A helical minibinder against a DUF1330 domain-containing protein

The starting design was a 65-residue minibinder that laid its second and third helices against a largely helical patch of its target, a DUF1330 domain-containing protein from a Gammaproteobacteria bacterium. All structures and binding effects described here were computed, and none was measured in a laboratory.

Target sequence: MSILLVAIMQVKDGEKLAEYRKVVGPMVRARGGELVVKAKKQEDLKGISDDGDLLIFRFADEATFRSWWDSPEYAELIPLRDAGSSGVFTLYTE

Starting design: SNNISKKEKEEVLNELREPAKKGKPNAGYLKIYKASRKYGLSEELYDFFVKAFEKMLKLVEALNQ

The predicted pose of the binder on its target:
Amino acid sequence: MSILLVAIMQVKDGEKLAEYRKVVGPMVRARGGELVVKAKKQEDLKGISDDGDLLIFRFADEATFRSWWDSPEYAELIPLRDAGSSGVFTLYTE
Amino acid sequence: SNNISKKEKEEVLNELREPAKKGKPNAGYLKIYKASRKYGLSEELYDFFVKAFEKMLKLVEALNQ
Repeated sequence: MSILLVAIMQVKDGEKLAEYRKVVGPMVRARGGELVVKAKKQEDLKGISDDGDLLIFRFADEATFRSWWDSPEYAELIPLRDAGSSGVFTLYTE
Repeated sequence: SNNISKKEKEEVLNELREPAKKGKPNAGYLKIYKASRKYGLSEELYDFFVKAFEKMLKLVEALNQ
């Protein structure tokens, strides 16, 4: 079953967020992960969602996602991520 | 680019070989990031290391077929 990582992210420091994404992009792609959506919130039609940029990554399965997300290498980048952004990451099964 | 010596450039390239041989791309990309923090790499030199590492990964994969 495919896994979707859904991120809604607010920018705190644009240069640090760009630095983070520059490192993380190749890591995700090396595991077969694919950025399938990058979008800006336009408006809420029903209910209230967080403001921010929407990013959706697809992975072939949870094990593939975890091989990146739970890696010690990704963990070293978390301070950079949190210096550059705030937000919510949510995992979905497709 | 012009912000590190040729010796330092070769040292970074050499550090990427082990992650490539072991098929650990996360480790290689992290090493490039750490080199960028250490030396203040230009965009061009950062991209050079990424491309070099990805070629190493592909070569190792082909040899392990």

Helix 2 made most of the contacts. Binder Pro25 rested on target Ala30, while binder Asn26 lay against target Met27 and Glu73 and hydrogen-bonded to target Ser71. Binder Ala27, Tyr29, Leu30 and Tyr33 continued the packing along the helix, and binder Lys34 paired with target Glu76. From helix 3, binder Glu43 and Tyr46 both met target Lys22.

The first step combined the replacements A27N and K34E. Binder Ala27 had touched target Glu73, and binder Lys34 had formed the salt bridge to target Glu76. The pair was strongly disfavored by the calculation and was dropped. No reliable binding arrangement emerged. A glutamate facing an acidic patch would plausibly be repelled, but the effects of the two replacements could not be separated.

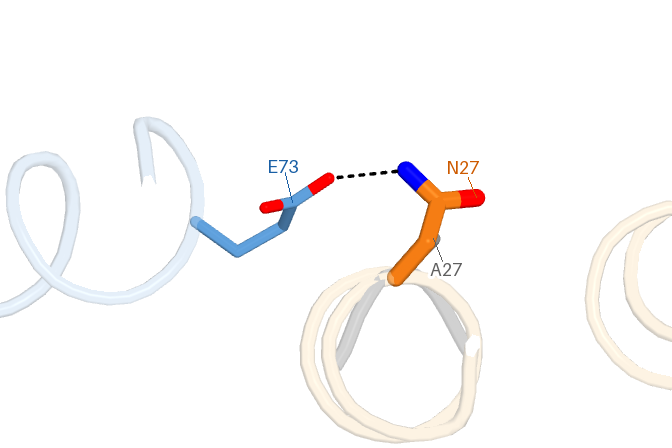
A27N beside target Glu73, with the old side chain in gray, the new one in orange and the target's residues in blue. In every panel, a dashed line is a polar contact in that particular model; a bond that most other predictions lack is treated as absent in the text.

Next, Y46F removed the hydroxyl from the binder tyrosine that lay against target Lys22. This scored below the starting design, which remained the current lead. The variant could not be placed on the target with confidence, so although the hydroxyl seemed to matter, there were no contacts to show why.

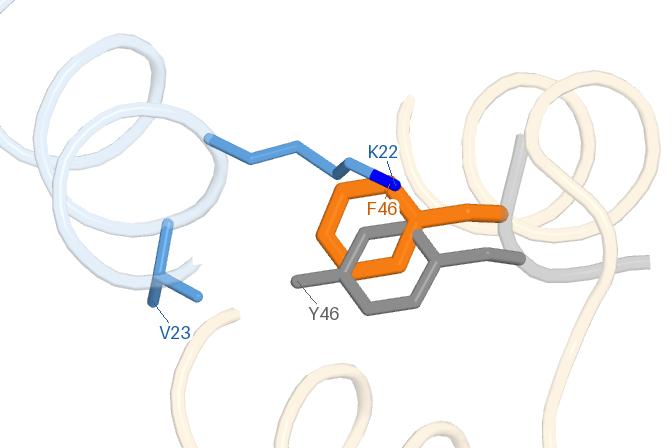
Y46F with target Lys22 and Val23.

P25I exchanged the binder proline resting on target Ala30 for a branched aliphatic residue. It was predicted to be harmless but no help, and was not kept. Isoleucine still touched target Ala30, while binder Asn26 lost its contact with target Met27. The new side chain had apparently found nothing extra to cover.

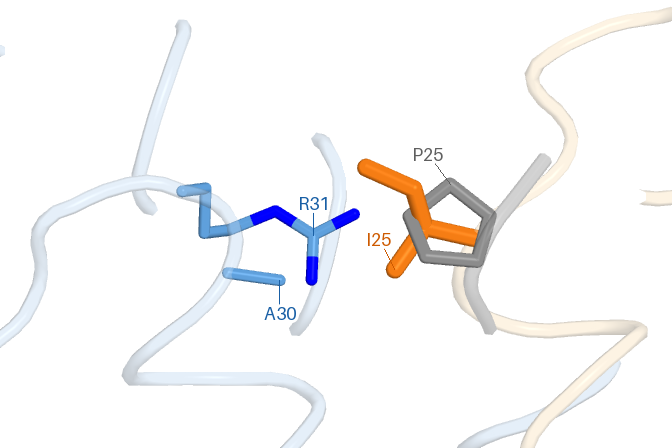
P25I with target Ala30 and Arg31.

The fourth step paired L30Y with Y46L. Binder Leu30 had sat among target Glu73, Glu76 and Leu77, and binder Tyr46 against target Lys22. The result was expected to be a far weaker binder, and its position on the target was uncertain. Tyrosine may have been too bulky for the leucine's place, or the loss of binder Tyr46 may have been costly, or both.

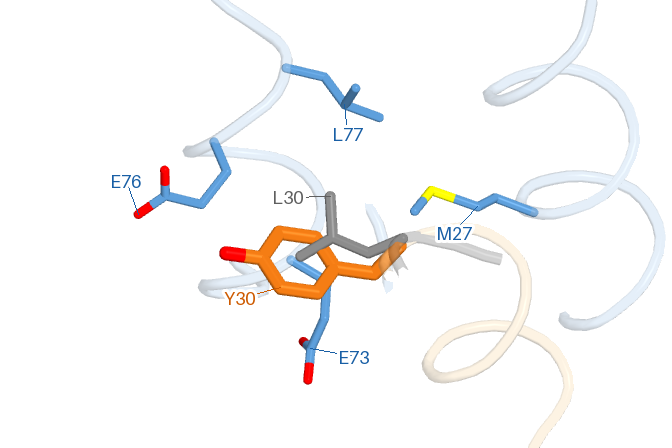
L30Y among target Met27, Glu73, Glu76 and Leu77.

Y33W enlarged the binder ring that covered target Val23, Leu77 and Leu80. The replacement was predicted to boost binding, and this design became the current lead. Tryptophan kept those hydrophobic partners and also reached target Glu19, packing against it and forming a hydrogen bond. Binder Arg37, a helical turn away, gained a salt bridge to the same glutamate. The indole probably suited this site because it offered a broad nonpolar face with an NH donor at its edge.

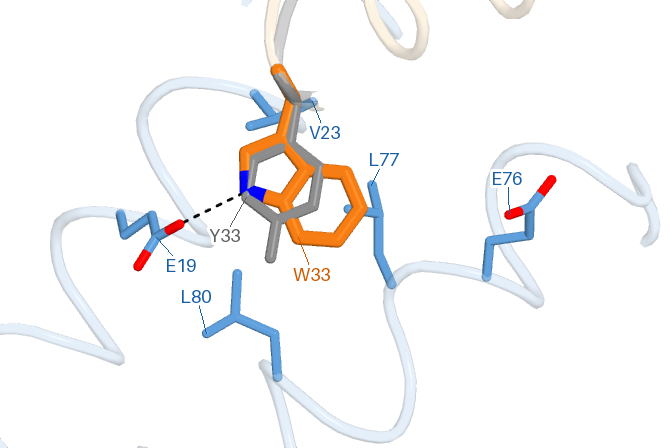
Y33W with target Glu19, Val23, Glu76, Leu77 and Leu80.

With binder Trp33 in place, Y46F again altered the ring beside target Lys22. The calculation disfavored it. Phenylalanine packed against target Lys22 and Val23, but a salt bridge from binder Asp47 to target Lys22 disappeared. The hydroxyl may have helped organize the polar surroundings of that lysine in a way that added nonpolar contact could not replace.

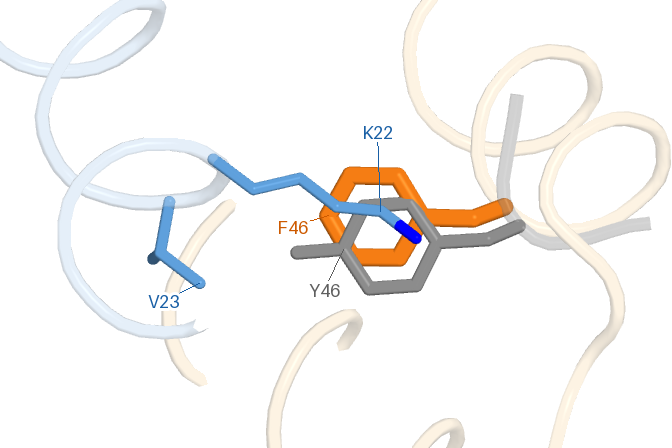
Y46F beside target Lys22 and Val23.

The seventh step brought K24E and Y29F together. Binder Lys24 sat in a loop without a lasting target contact, while binder Tyr29 lay on target Pro26 and Met27. The variant scored above the current lead, and both replacements were carried forward. Binder Glu24 likewise found no regular partner, but Phe29 added target Ala30 to the ring's contacts. Binder Asn26 gained a hydrogen bond to target Arg31, binder Tyr46 gained one to the backbone of target Lys22, and binder Val50 met target Pro26, although binder Asn26 left target Met27. Losing the hydroxyl may have let the ring settle into a nonpolar patch, but this step alone could not assign the credit.

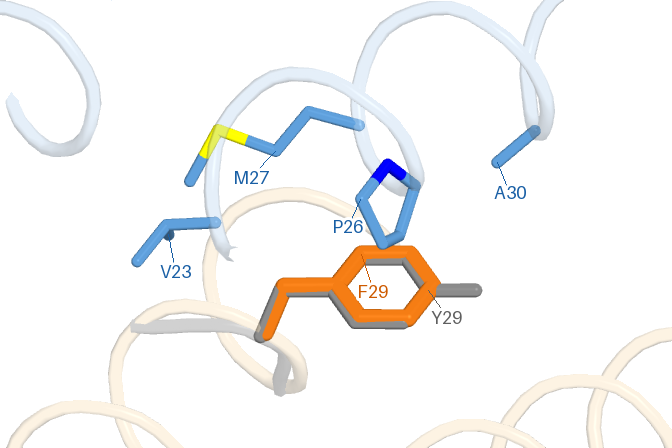
Y29F with target Val23, Pro26, Met27 and Ala30.

N26V replaced a binder asparagine that now hydrogen-bonded to target Arg31, Ser71 and the backbone of Ser67, and leaned on target Glu73. It was predicted to be harmful. Valine packed among target Met27, Arg31, Trp68 and Glu73 without those bonds. Binder Ala27 gained contact with target Glu73, but binder Phe29 lost target Ala30 and binder Tyr46 lost its backbone bond. A short side chain branching close to the helix probably filled the site too poorly to make up for the polar contacts.

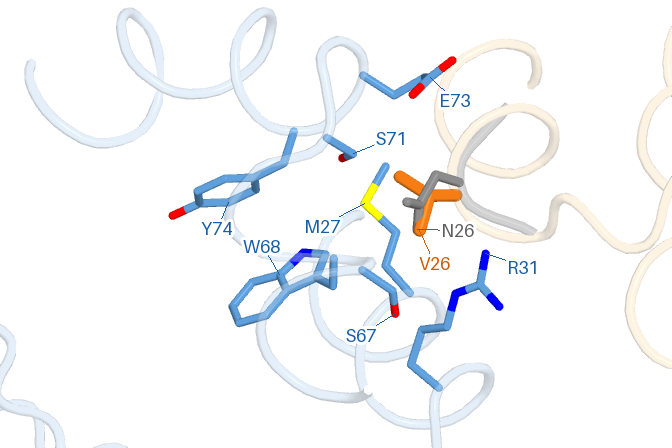
N26V among target Met27, Arg31, Ser67, Trp68, Ser71 and Glu73.

Y46F was then combined with L57Q. Binder Tyr46 had packed against target Lys22 and bonded to its backbone, whereas binder Leu57 only grazed target Ala30. Together they were predicted to diminish binding. Binder Phe46 touched target Lys22 and Val23 without the hydrogen bond, and binder Gln57 held no stable contact. Helix 2 contacts also changed, including loss of the bond from binder Asn26 to target Arg31. The missing hydroxyl was a reasonable suspect given the earlier steps, though L57Q may have contributed.

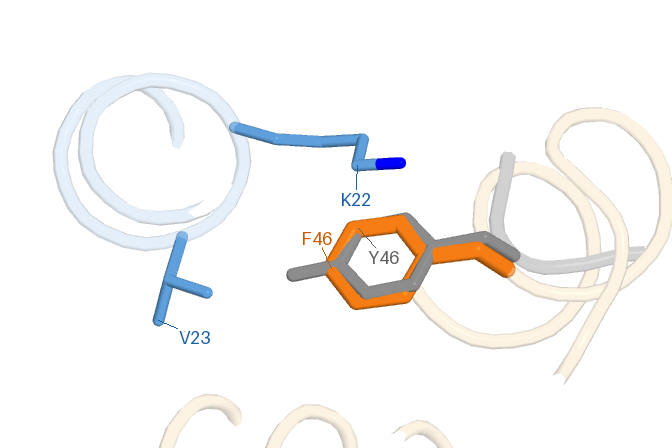
Y46F next to target Lys22 and Val23.

In the tenth step, E54D shortened the helix 3 glutamate that formed a salt bridge with target Arg29. It scored far below the current lead. Aspartate kept the charge but made no persistent contact with the target. The likely explanation was reach, since one fewer methylene could leave the carboxylate short of the arginine.

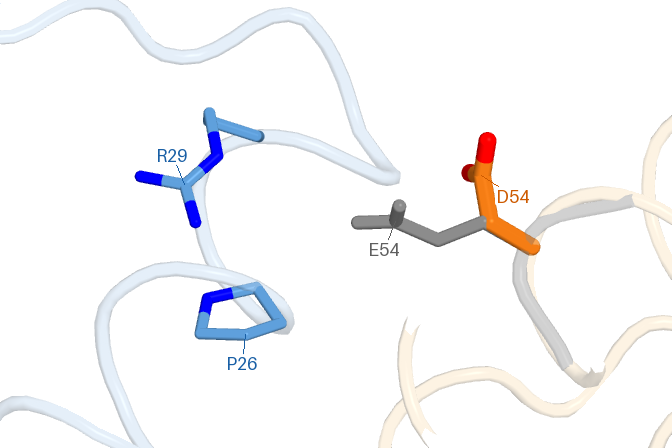
E54D with target Pro26 and Arg29.

N26Y put a large ring where binder Asn26 had bonded to target Arg31, Ser67 and Ser71. This variant was expected to be a weaker binder. Tyrosine spread over target Met27, Arg31, Ser67, Trp68, Ser71 and Glu73, hydrogen-bonding to Ser67 and the Trp68 backbone. However, binder Phe29 lost target Ala30 and binder Tyr46 lost its backbone bond. The extra packing apparently did not compensate for the original bonds and the cost of accommodating the ring.

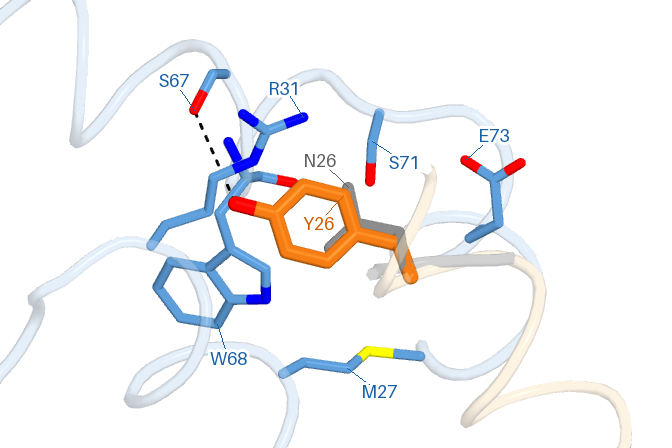
N26Y among target Met27, Arg31, Ser67, Trp68, Ser71 and Glu73.

F29Y restored the hydroxyl to the binder ring lying on target Pro26, Met27 and Ala30, leaving binder Glu24 in place. The reversal was disfavored by the calculation. Tyrosine lost target Ala30, and the contacts gained by binder Asn26, Tyr46 and Val50 in the seventh step went too. This isolated position 29 and supported phenylalanine as a source of that earlier gain, probably because a hydroxyl hindered close seating on this nonpolar surface.

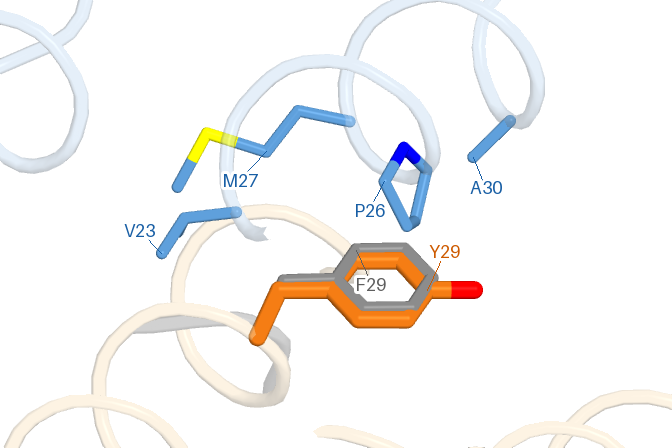
F29Y with target Val23, Pro26, Met27 and Ala30.

N26Q lengthened the binder amide that linked target Arg31, Ser71 and the Ser67 backbone. It was predicted to diminish binding sharply. Glutamine bonded instead to the backbone of target Met27 and packed against target Met27, Trp68 and Glu73, while binder Phe29 lost target Ala30. The extra methylene seemed to carry the amide out of register with its former partners.

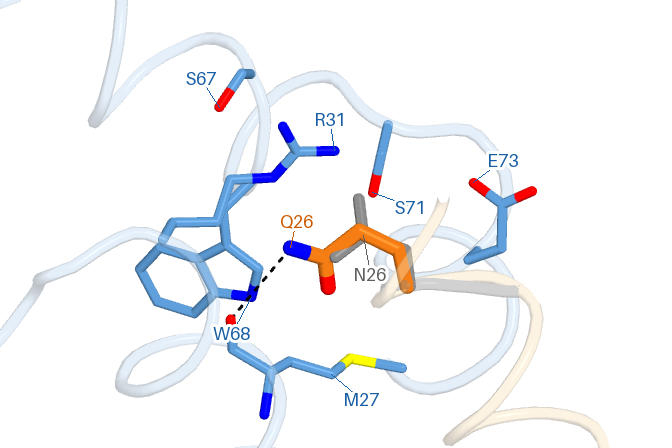
N26Q among target Met27, Arg31, Ser67, Trp68, Ser71 and Glu73.

The fourteenth step joined F29L to R37Y. Binder Phe29 had covered target Pro26, Met27 and Ala30, and binder Arg37 had paired with target Glu19. The combination scored below the current lead. Leucine no longer reached target Ala30, and tyrosine traded the salt bridge for a hydrogen bond and packing with target Glu19. Either the smaller hydrophobic surface or the lost charge could have been responsible.

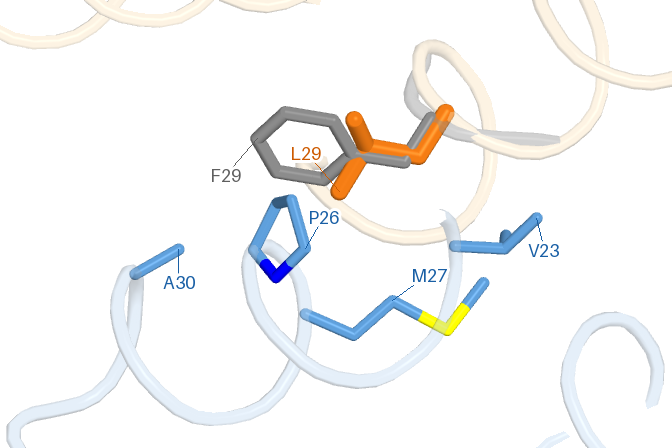
F29L with target Val23, Pro26, Met27 and Ala30.

Y46Q placed a flexible amide where the binder tyrosine had lain against target Lys22 and bonded to its backbone. The replacement was predicted to be harmful. Glutamine still touched the lysine but made no such bond. Taken with the phenylalanine variants, this suggested that the position benefited from the ring and hydroxyl together.

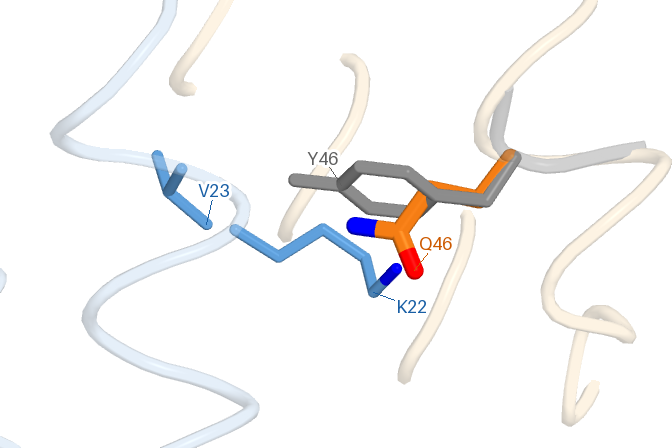
Y46Q with target Lys22 and Val23.

R37W exchanged the binder arginine paired with target Glu19 for an indole. The calculation strongly disfavored it. Tryptophan found no lasting hold on the target, binder Asn26 lost its bond to target Arg31, and binder Phe29 lost target Ala30. Removing the charge pair without a substitute contact was the likely cause, with effects that seemed to extend along the helix.

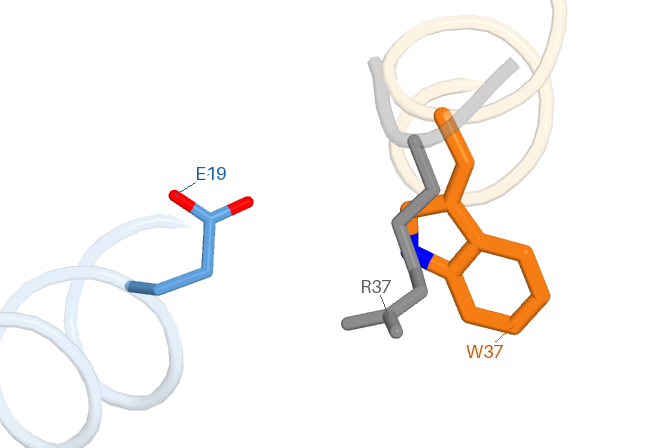
R37W beside target Glu19.

N26L put a nonpolar side chain in place of the binder amide bonded to target Arg31, Ser67 and Ser71. It scored level with the current lead and was not adopted. Leucine packed against target Met27, Arg31, Trp68 and Glu73, as valine had, with the same losses at binder Phe29 and Tyr46, so the contacts did not explain the difference. Leucine resembles asparagine in length and branching, and that shape may have allowed packing to stand in for hydrogen bonds.

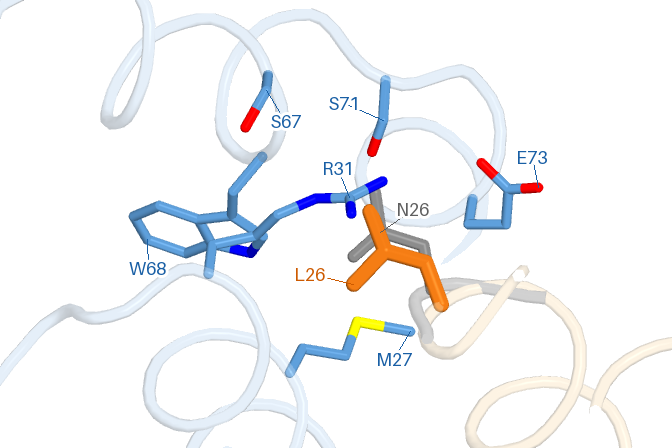
N26L among target Met27, Arg31, Ser67, Trp68, Ser71 and Glu73.

P25I came up again, with binder Pro25 still resting on target Ala30. It was favored by the calculation and became part of the current lead. Isoleucine now reached target Arg31 as well as Ala30, although binder Tyr46 lost its backbone hydrogen bond. The replacements adopted since the third step may have seated the helix so that isoleucine could lie along the arginine, giving value to a previously neutral change.

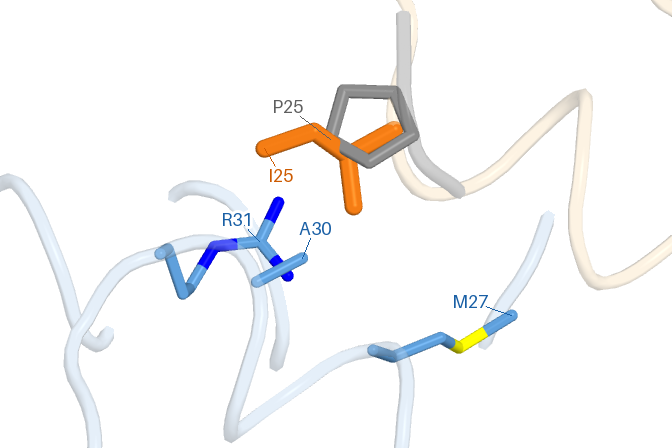
P25I with target Met27, Ala30 and Arg31.

N26Q was then repeated beside binder Ile25, where the asparagine still bonded to target Arg31, Ser71 and the Ser67 backbone. The variant was expected to be a much weaker binder. Glutamine touched only target Arg31, and the binder shifted on the target. Binder Trp33 picked up target Met27, Glu73 and Glu76, while binder Leu30 lost target Glu76 and Leu77, and binder Ile25 lost target Arg31. Again the longer amide appeared unable to reproduce the asparagine's fit.

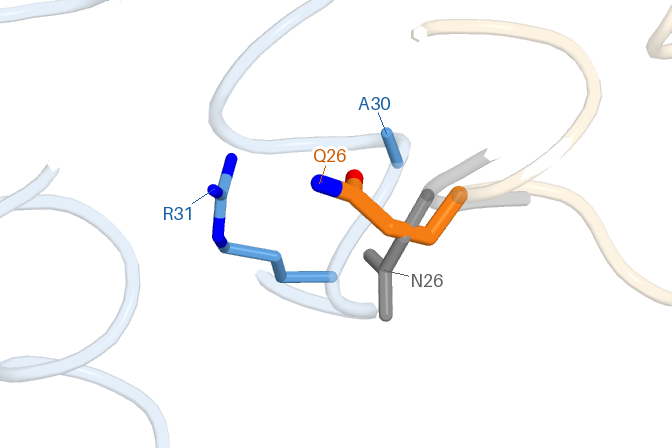
N26Q with target Ala30 and Arg31, the old binder laid onto the new pose.

The best design overall came from the eighteenth step and carried K24E, P25I, Y29F and Y33W. It scored far above the starting design, and its interface was predicted with confidence.

Final design: SNNISKKEKEEVLNELREPAKKGEINAGFLKIWKASRKYGLSEELYDFFVKAFEKMLKLVEALNQ

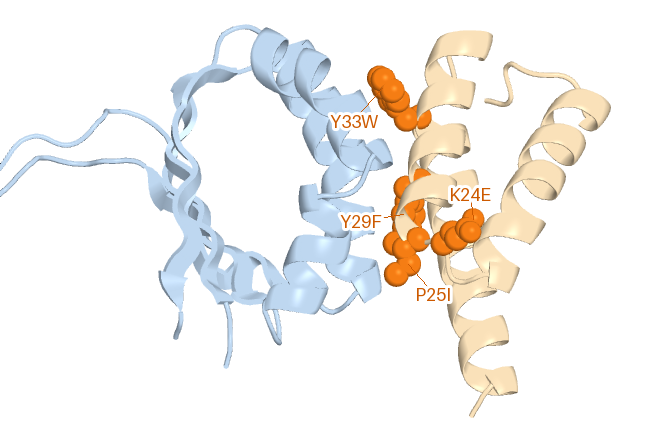
The whole final complex, with the target in pale blue, the binder in pale orange and the side chains that differ from the start as orange spheres.

Against this target, the predictions favored a hydrophobic stripe along binder helix 2. It comprised Ile25 on target Ala30 and Arg31, binder Phe29 on target Pro26, Met27 and Ala30, binder Leu30 beside target Leu77, and binder Trp33 spanning target Val23, Leu77 and Leu80 while bonding to Glu19. The isoleucine helped only once the other replacements were present. At binder position 26, shape appeared decisive, with hydrogen-bonding asparagine matched only by the similarly built leucine. At binder position 46, tyrosine was preferred to every alternative tried.

Around that stripe, the predictions favored complementary charges with enough reach, especially binder Arg37 for target Glu19 and binder Glu54 for target Arg29. Binder Lys34 and Glu43 also kept their salt bridges to target Glu76 and Lys22, though neither was tested alone. The calculation argued against a hydroxyl on the ring at binder position 29, against valine, tyrosine and especially glutamine at 26, and against tryptophan at 37 or aspartate at 54.